Designing an antibody Fv against co-chaperonin GroES

This site on the co-chaperonin GroES poses a problem of mixed chemistry. An acidic loop lies beside small hydrophobic side chains and the two lysine-bearing ends of the chain, so a binder has to cover nonpolar surface while compensating polar groups for the water they lose.

The target sequence is: MAKVNIKPLEDKILVQANEAETTTASGLVIPDTAKEKPQEGTVVAVGPGRWDEDGEKRIPLDVAEGDTVIYSKYGGTEIKYNGEEYLILSARDVLAVVSK

The starting Fv is: VH: DVKLQESGGGLVQPGGSLKLSCAASGFTFSKYFMSWVRQTPEKRLEWVAYILDKGNITYYPDTVKGRFTISRDNAKNTLYLQMNSLKEDTAMYYCARINTLLIGGKAMDVWGAGTTVTVSS VL: DIQMTQSPSSLSASLGGKVTITCKASQDIVKRVAWYQHKPGKGPRLLIHYASTLHPGIPSRFSGSGSGRDYSFSISNLEPEDIATYYCLQAYGGFTFGGGTKLEIK

Computed backbone of the complex, before any changes:
């Protein structure tokens, strides 16, 4: 049973890709024809946020644990932890949060 | 007709173990995060675990970390809570579905009626 | 861990009136607040999420507001069915419930 014991720094987030999330409702797979093709993933951990200009408060991320996000797969650093692959990226590289 | 039904509660001695189950029906279980929440005798609600849709990632508060294990069987539409080293854990235990696609993030939108765990000294 | 301080712990109000319950988080939780109604013998019922978004099927006399660390929940036009205990919940990191507010109606 996998535990994630990775705490991103500042504005970084830890994301796990949702491979099934690149298909349409009809099951059609979107071809990977470009290096900047967006991906869908689940936010597994978030950093505390950057300090404000005065260094007095954290500015918390507007992305939270459990969010489904759209991001560029080339925007971060891939890591492998306990046999699972993750991506560390800046919250700034998140393109959208999925909701209904 | 979305339904969660907990089972497996009962009386247990301090230091003992108990495994709770939650049967889900009326929705696609494997697409939702799931959670356990308990209500103490003092009427406080305390979250005790949640698990992602694939079952590969779990979260716990410090109060139960290392003693409780949440798991799921997506083929059986069932959520589990293994509770070990029981001590001040007497409560009504609720199974809850987490909807992660709500505007603004996650919330527990469907709950069961609960199952009672009593740890008697 | 994120703490949620809910007040008051109990209150009593007249039918047709309005009540307001507050929750303060120990840090900015970016509107990741939900409000729950809990009646004996049943599981909690989701009323509001994302601080102010009314859950489908919930009457519009329930409302929520707030940002940062400070959040409020109100019930207007109180009805007898509103007798319950109410809880706030932060969902920014893990989950933390407020201590609850027991509402009685005269």
């Amino acid at each position: 049973m996998a535990k994630v014991n990775i705490k991103p720094l500042e504005d970084k987030i830890l994301v796990q890709a949702n491979e099934a999330e690149t298909t349409t409702a009809s099951g059609l797979v979107i071809p990977d024809t470009a290096k900047e093709k967006p991906q869908e993933g689940t936010v597994v951990a978030v950093g505390p946020g950057r300090w404000d200009e005065d260094g007095e408060k954290r500015i918390p991320l507007d992305v939270a644990e459990g969010d489904t996000v759209i991001y560029s797969k080339y925007g971060g650093t891939e890591i492998k932890y306990n046999g699972e692959e993750y991506l560390i990226l800046s919250a700034r590289d998140v393109l959208a949060v999925v909701s209904k | 007709d979305v339904k969660l039904q907990e089972s497996g509660g009962g009386l247990v001695q301090p230091g003992g173990s108990l495994k709770l189950s939650c049967a889900a029906s009326g929705f696609t279980f494997s697409k939702y995060f799931m959670s356990w929440v308990r209500q103490t005798p003092e009427k406080r609600l305390e979250w005790v675990a949640y698990i992602l849709d694939k079952g590969n990632i779990t979260y716990y508060p410090d109060t139960v970390k290392g003693r409780f294990t949440i798991s799921r069987d997506n083929a059986k539409n069932t959520l589990y809570l293994q509770m070990n080293s029981l001590k001040e854990d007497t409560a009504m235990y609720y199974c809850a579905r987490i909807n992660t696609l709500l505007i603004g993030g996650k919330a527990m939108d469907v709950w069961g009626a609960g199952t009672t765990v009593t740890v008697s000294s | 861990d994120i703490q949620m301080t809910q007040s008051p712990s109990s209150l009593s109000a007249s039918l047709g009136g309005k009540v307001t319950i507050t929750c303060k988080a120990s840090q900015d939780i970016v509107k990741r607040v939900a409000w729950y109604q809990h009646k004996p013998g049943k599981g909690p019922r989701l009323l509001i999420h994302y601080a102010s978004t009314l859950h489908p099927g919930i009457p519009s006399r329930f409302s929520g507001s707030g940002s940062g660390r400070d959040y409020s929940f109100s019930i207007s036009n109180l009805e007898p069915e509103d007798i319950a205990t109410y809880y706030c919940l932060q969902a920014y990191g893990g989950f933390t419930f407020g201590g609850g507010t027991k509402l009685e109606i005269k």

All structures and binding effects here are computed predictions, and none has been measured in a laboratory. Numbering is sequential along each chain, without an antibody scheme. Binder residues are labelled heavy or light, and each step is compared with the reference, the best design up to that point.

After the first step, light R32K/G93L, the predicted affinity is lower. Light Arg32 in CDR-L1 forms salt bridges with target Asp62 and Asp67 and hydrogen-bonds to the Asp62 backbone, while light Gly93 in CDR-L3 grazes target Glu65. The variant cannot be placed reliably. Lysine may lack the spread of donors that arginine offers, but the leucine could also be responsible.

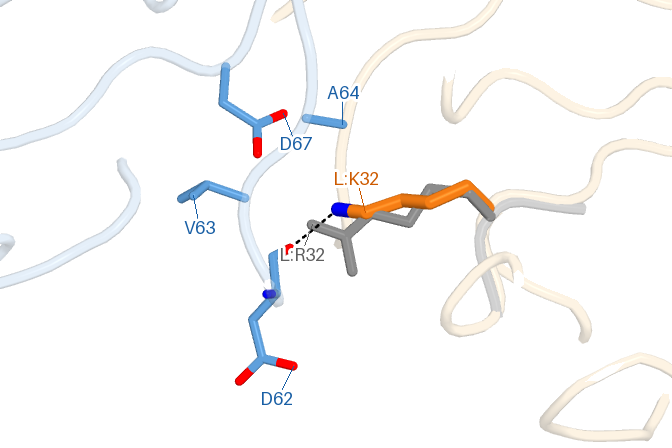
Light R32K near target Asp62, Ala64 and Asp67, with the old side chain gray, the new one orange and target residues blue. Each close-up shows one of several predicted models, with close polar atoms joined by dashes; the text counts only contacts that most of the models share.

Put simply, heavy G105D is predicted to make the binder stick far less tightly. This CDR-H3 glycine sits at the edge of target Asp67, and with aspartate no dependable binding mode emerges. Adding bulk and negative charge beside a carboxylate is the likely trouble.

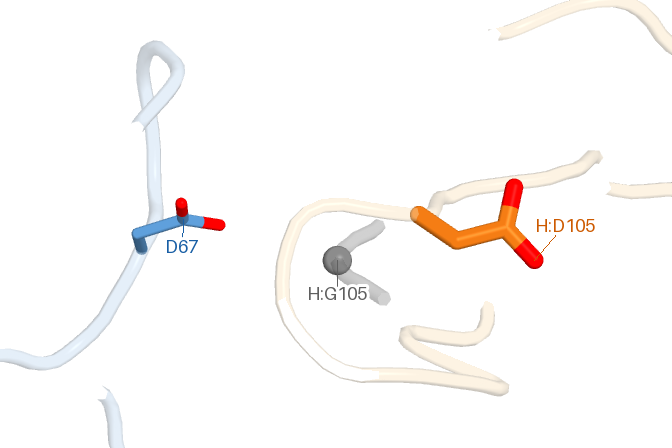
Heavy G105D beside target Asp67.

With heavy N56S/light Y92W, modelled binding deteriorates sharply against the reference. Heavy Asn56 in CDR-H2 hydrogen-bonds to target Gln16, and light Tyr92 in CDR-L3 bonds to the backbone of target Leu61 while resting on Ala64. The new complex is uncertain. Serine may be too short, and tryptophan lacks the hydroxyl, but their effects cannot be separated.

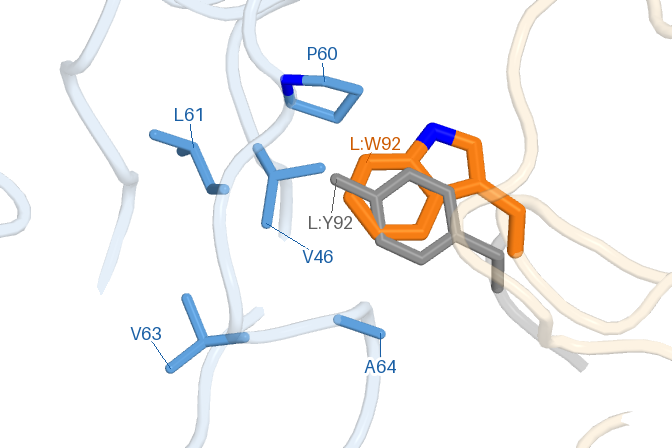
Light Y92W among target Val46, Pro60, Leu61 and Ala64.

After heavy Y59R, the computed affinity is much lower. The CDR-H2 tyrosine hydrogen-bonds to the backbone of target Val44 and lies against Glu65. Arginine might seem a natural partner for that glutamate, yet it yields no trustworthy arrangement. A flexible cation apparently cannot replace a ring that both packs and positions a hydroxyl.

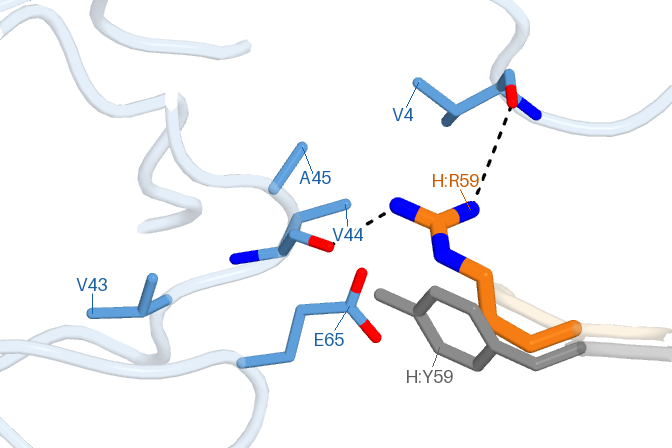
Heavy Y59R near target Val4, Val44 and Glu65.

In short, heavy Y50S is expected to loosen the binder's hold greatly. Heavy Tyr50, also in CDR-H2, hydrogen-bonds to target Glu65. The variant's position is unresolved, but serine presumably holds its hydroxyl too close to the backbone to span the same gap.

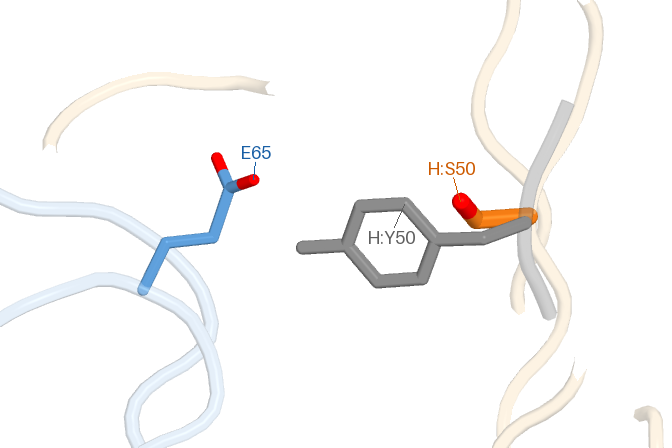
Heavy Y50S laid onto the earlier design's pose, with target Glu65.

With heavy N56Y/K106H, predicted binding falls far below the reference. This step replaces both the asparagine that bonds to target Gln16 and the CDR-H3 lysine that bonds to the backbone of target Glu65, and it leaves no reliable geometry. Tyrosine may crowd the first position, or histidine may fall short at the second.

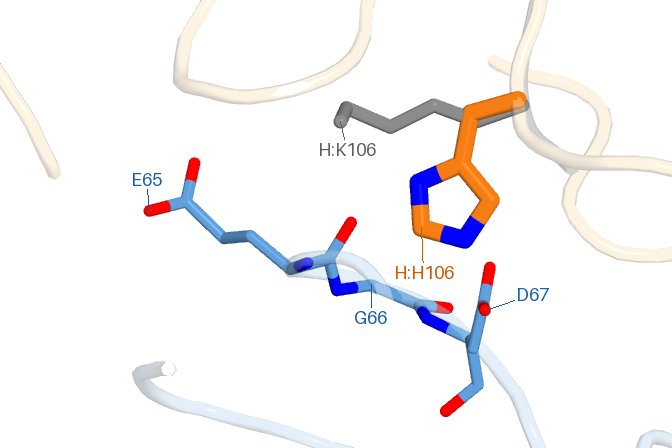
Heavy K106H laid onto the earlier design's pose, with target Glu65, Gly66 and Asp67.

After heavy F33I, the modelled affinity is much lower. Heavy Phe33 in CDR-H1 lies on target Gly66, whereas the isoleucine variant has no well-defined placement. Glycine exposes its backbone, which a flat ring probably covers better than a branched aliphatic group can.

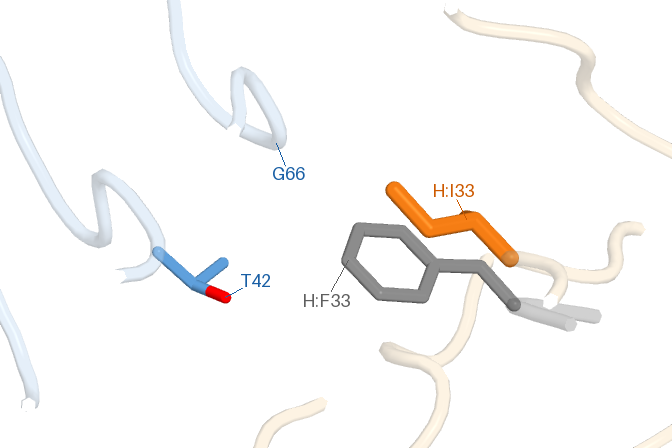
Heavy F33I beside target Thr42 and Gly66.

Put simply, heavy N99D is predicted to make the binder stick more tightly. The CDR-H3 asparagine has no persistent target contact, while aspartate forms a salt bridge with target Lys100. The edit supplies a complementary charge with almost no change in shape, which plausibly explains the gain. It is carried forward in the new reference.

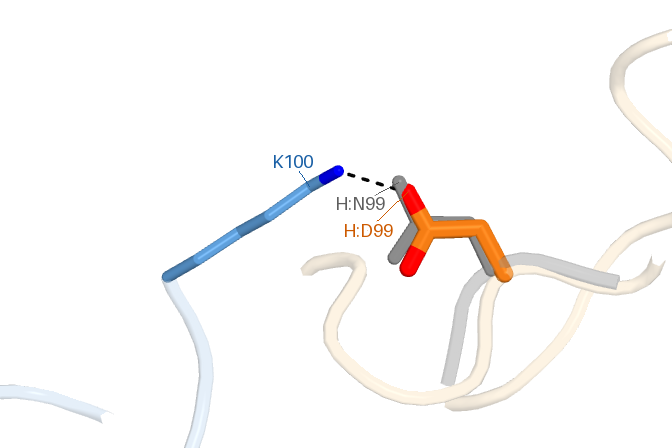
Heavy N99D with target Lys100.

With heavy I57Y/G105I, computed binding deteriorates severely. Heavy Ile57 in CDR-H2 nestles against target Val4 and Val44, and heavy Gly105 borders target Asp67. The variant's contacts cannot be assigned, and either larger residue could crowd the interface. Both replacements of heavy Gly105 accompany large losses, which suggests limited room, although this step does not isolate it.

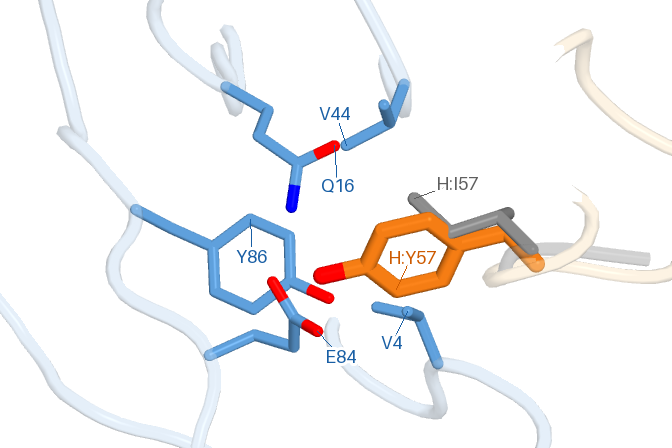
Heavy I57Y laid onto the earlier design's pose, near target Val4, Gln16, Val44 and Tyr86.

After light Y92F, the predicted affinity is far lower, and the binder finds no convincing seat. Phenylalanine keeps the ring that lay on target Ala64 and removes only the hydroxyl. That points to the hydrogen bond with the backbone of target Leu61 as an important anchor.

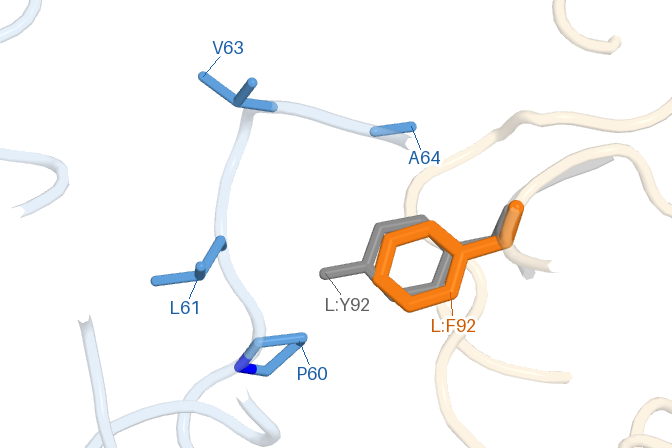
Light Y92F near target Pro60, Leu61, Val63 and Ala64.

In plain terms, heavy K106R is expected to make the binder hold less tightly. Arginine retains the bond to the backbone of target Glu65 and adds packing and a salt bridge with that residue. Heavy Phe33 also gains contact with target Thr42, and light Arg32 with target Ala64. These richer contacts do not explain the loss, and the lysine stays.

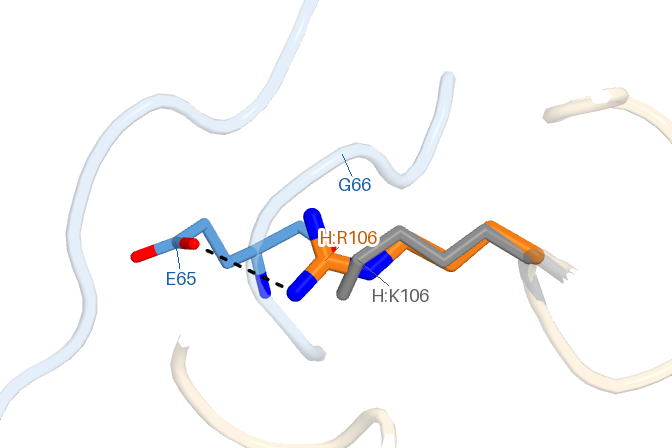
Heavy K106R beside target Glu65 and Gly66.

With light G93V, modelled binding improves over the reference. Glycine only brushes target Glu65, and valine makes similarly faint contact with target Val46 and Glu65. Nearby, however, light Arg32 now rests on target Ala64, and light Tyr92 gains a backbone-to-backbone hydrogen bond with target Glu65. Valine may act indirectly, restricting CDR-L3 to a suitable conformation. It joins heavy N99D in the reference.

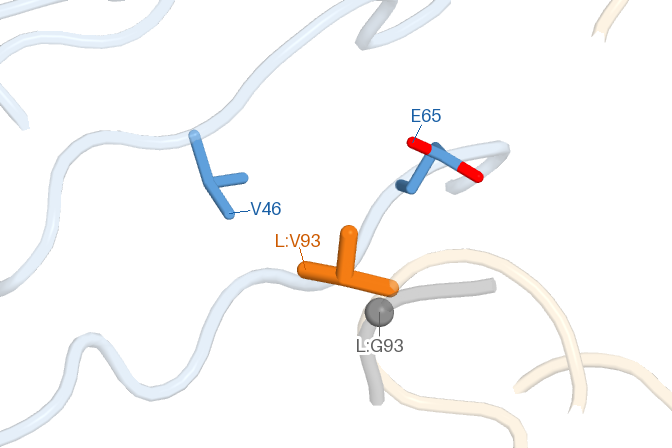
Light G93V near target Val46 and Glu65.

After light A91G, the computed affinity is about the same. The CDR-L3 alanine skims target Ala64, and glycine skims both Ala64 and Glu65. The methyl group seems to matter little, and the reference keeps alanine.

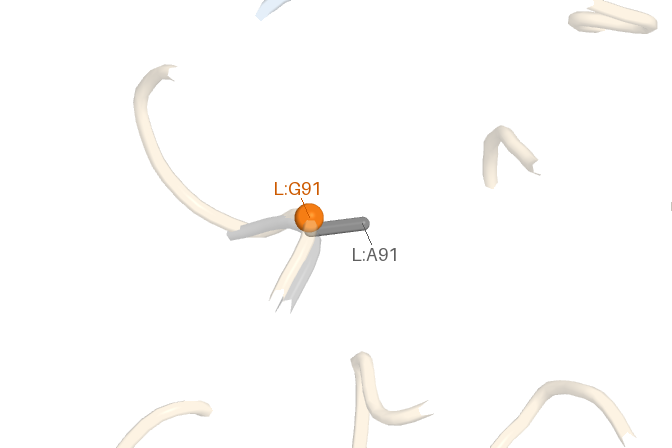
Light A91G, with no target residue close enough to be drawn.

Put simply, heavy F33L is predicted to make the binder stick much less tightly. Where phenylalanine lies against target Gly66, leucine scarcely reaches it. Together with the isoleucine result, this suggests that hydrophobicity alone is insufficient and that the ring's size or shape matters.

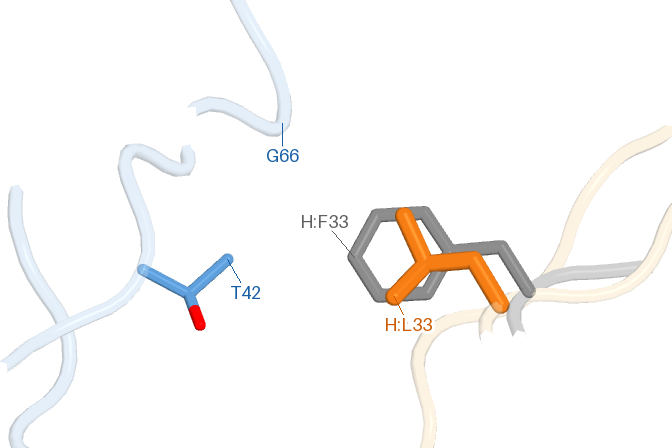
Heavy F33L beside target Thr42 and Gly66.

With heavy L101D, predicted binding deteriorates against the reference. The CDR-H3 leucine covers target Val98, Ser99 and Lys100, and its backbone hydrogen-bonds to that of Lys100. Aspartate keeps only the packing against Lys100, and light Arg32 loses its bond to the backbone of target Asp62. No salt bridge appears in return, so this position seems better served by nonpolar bulk.

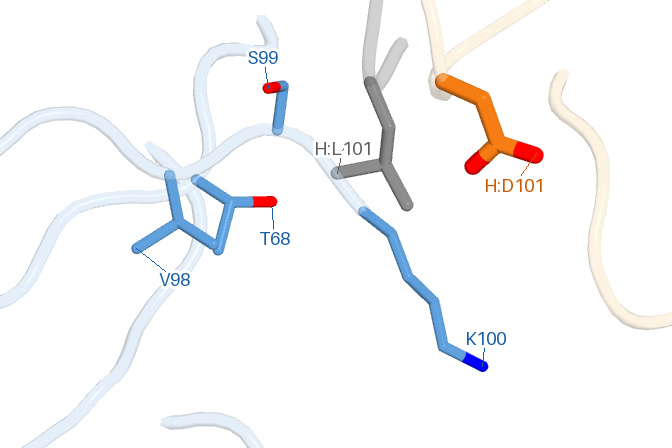
Heavy L101D near target Thr68, Val98, Ser99 and Lys100.

After heavy I103P/light G94K, the modelled affinity is higher, and both edits enter the reference. In CDR-H3, isoleucine grazes target Ser99, and proline grazes Lys100 as well. In CDR-L3, lysine keeps the hydrogen bond that the glycine backbone made to target Glu65. Meanwhile heavy Phe33 loses its packing against target Gly66, as does heavy Leu101 against target Ser99. The contacts do not account for the gain. Proline may stiffen its loop, or lysine may complement the acidic surface, but neither can be credited alone.

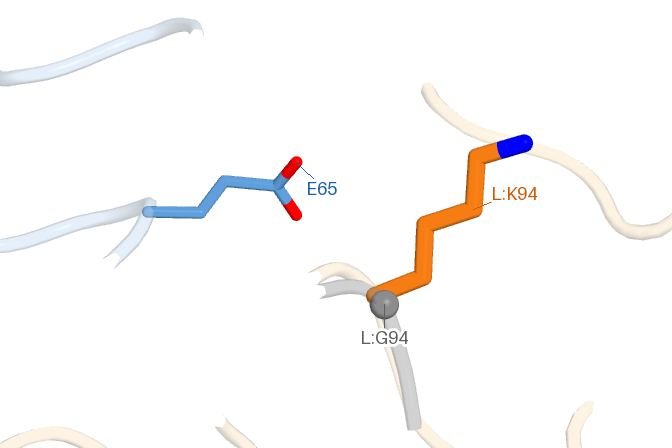
Light G94K with target Glu65.

In short, light Y92S is expected to weaken the binder's hold greatly. In the reference, this tyrosine lies against target Val46 and Ala64 and bonds to the backbones of Leu61 and Glu65. Serine has only glancing contact with target Ala64 and Glu65. Target Asp62 also loses its packing with light Val30 and its salt bridge with light Arg32, suggesting that the tyrosine helps seat CDR-L1 too.

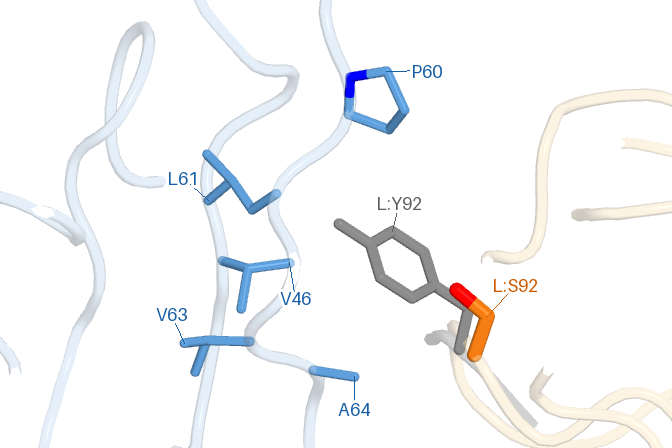
Light Y92S among target Val46, Pro60, Leu61 and Ala64.

The best design overall carries heavy N99D/I103P and light G93V/G94K. It is predicted to bind far better than the starting Fv, and its interface is modelled with confidence.

Its sequence is: VH: DVKLQESGGGLVQPGGSLKLSCAASGFTFSKYFMSWVRQTPEKRLEWVAYILDKGNITYYPDTVKGRFTISRDNAKNTLYLQMNSLKEDTAMYYCARIDTLLPGGKAMDVWGAGTTVTVSS VL: DIQMTQSPSSLSASLGGKVTITCKASQDIVKRVAWYQHKPGKGPRLLIHYASTLHPGIPSRFSGSGSGRDYSFSISNLEPEDIATYYCLQAYVKFTFGGGTKLEIK

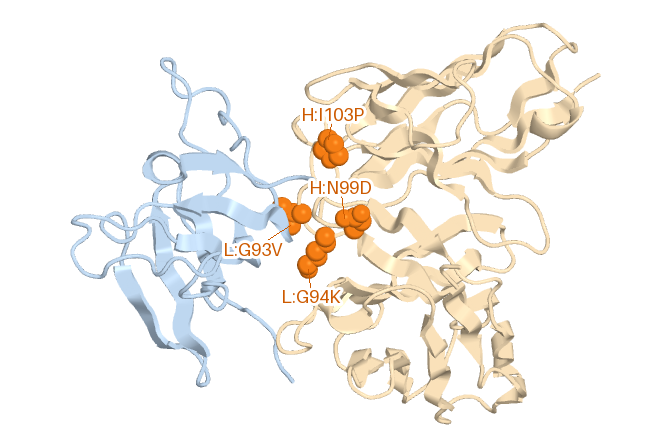
The whole final complex, with the target pale blue, the binder pale orange and the side chains that differ from the start as orange spheres.

The predictions favor a binder that surrounds the target stretch from Pro60 to Asp67 with well-placed hydrogen bonds. They prefer tyrosine at light 92, heavy 50 and heavy 59, reaching the target's Leu61 backbone, Glu65 and Val44 backbone respectively, and lysine over arginine at heavy 106. Light Arg32 pairs with the target's aspartates, while heavy Asn56 and Ile57 meet target Gln16 and the nearby valines, although these binder positions were edited only alongside others. At the target's C-terminus, the favored combination is an acid at heavy 99 and a nonpolar leucine at heavy 101. Valine at light 93 helps, as does the pairing of heavy Pro103 with light Lys94, possibly by shaping the loops.

The predictions argue against shortening those tyrosines or removing their hydroxyls, against acids at heavy 101 or 105, and more tentatively against bulk at heavy 105. They also disfavor leucine or isoleucine in place of heavy Phe33, even though its packing on target Gly66 is absent from the best design. An opposite charge nearby is not enough to justify an edit here: the clearest predicted gain from charge comes where it displaces no existing contact.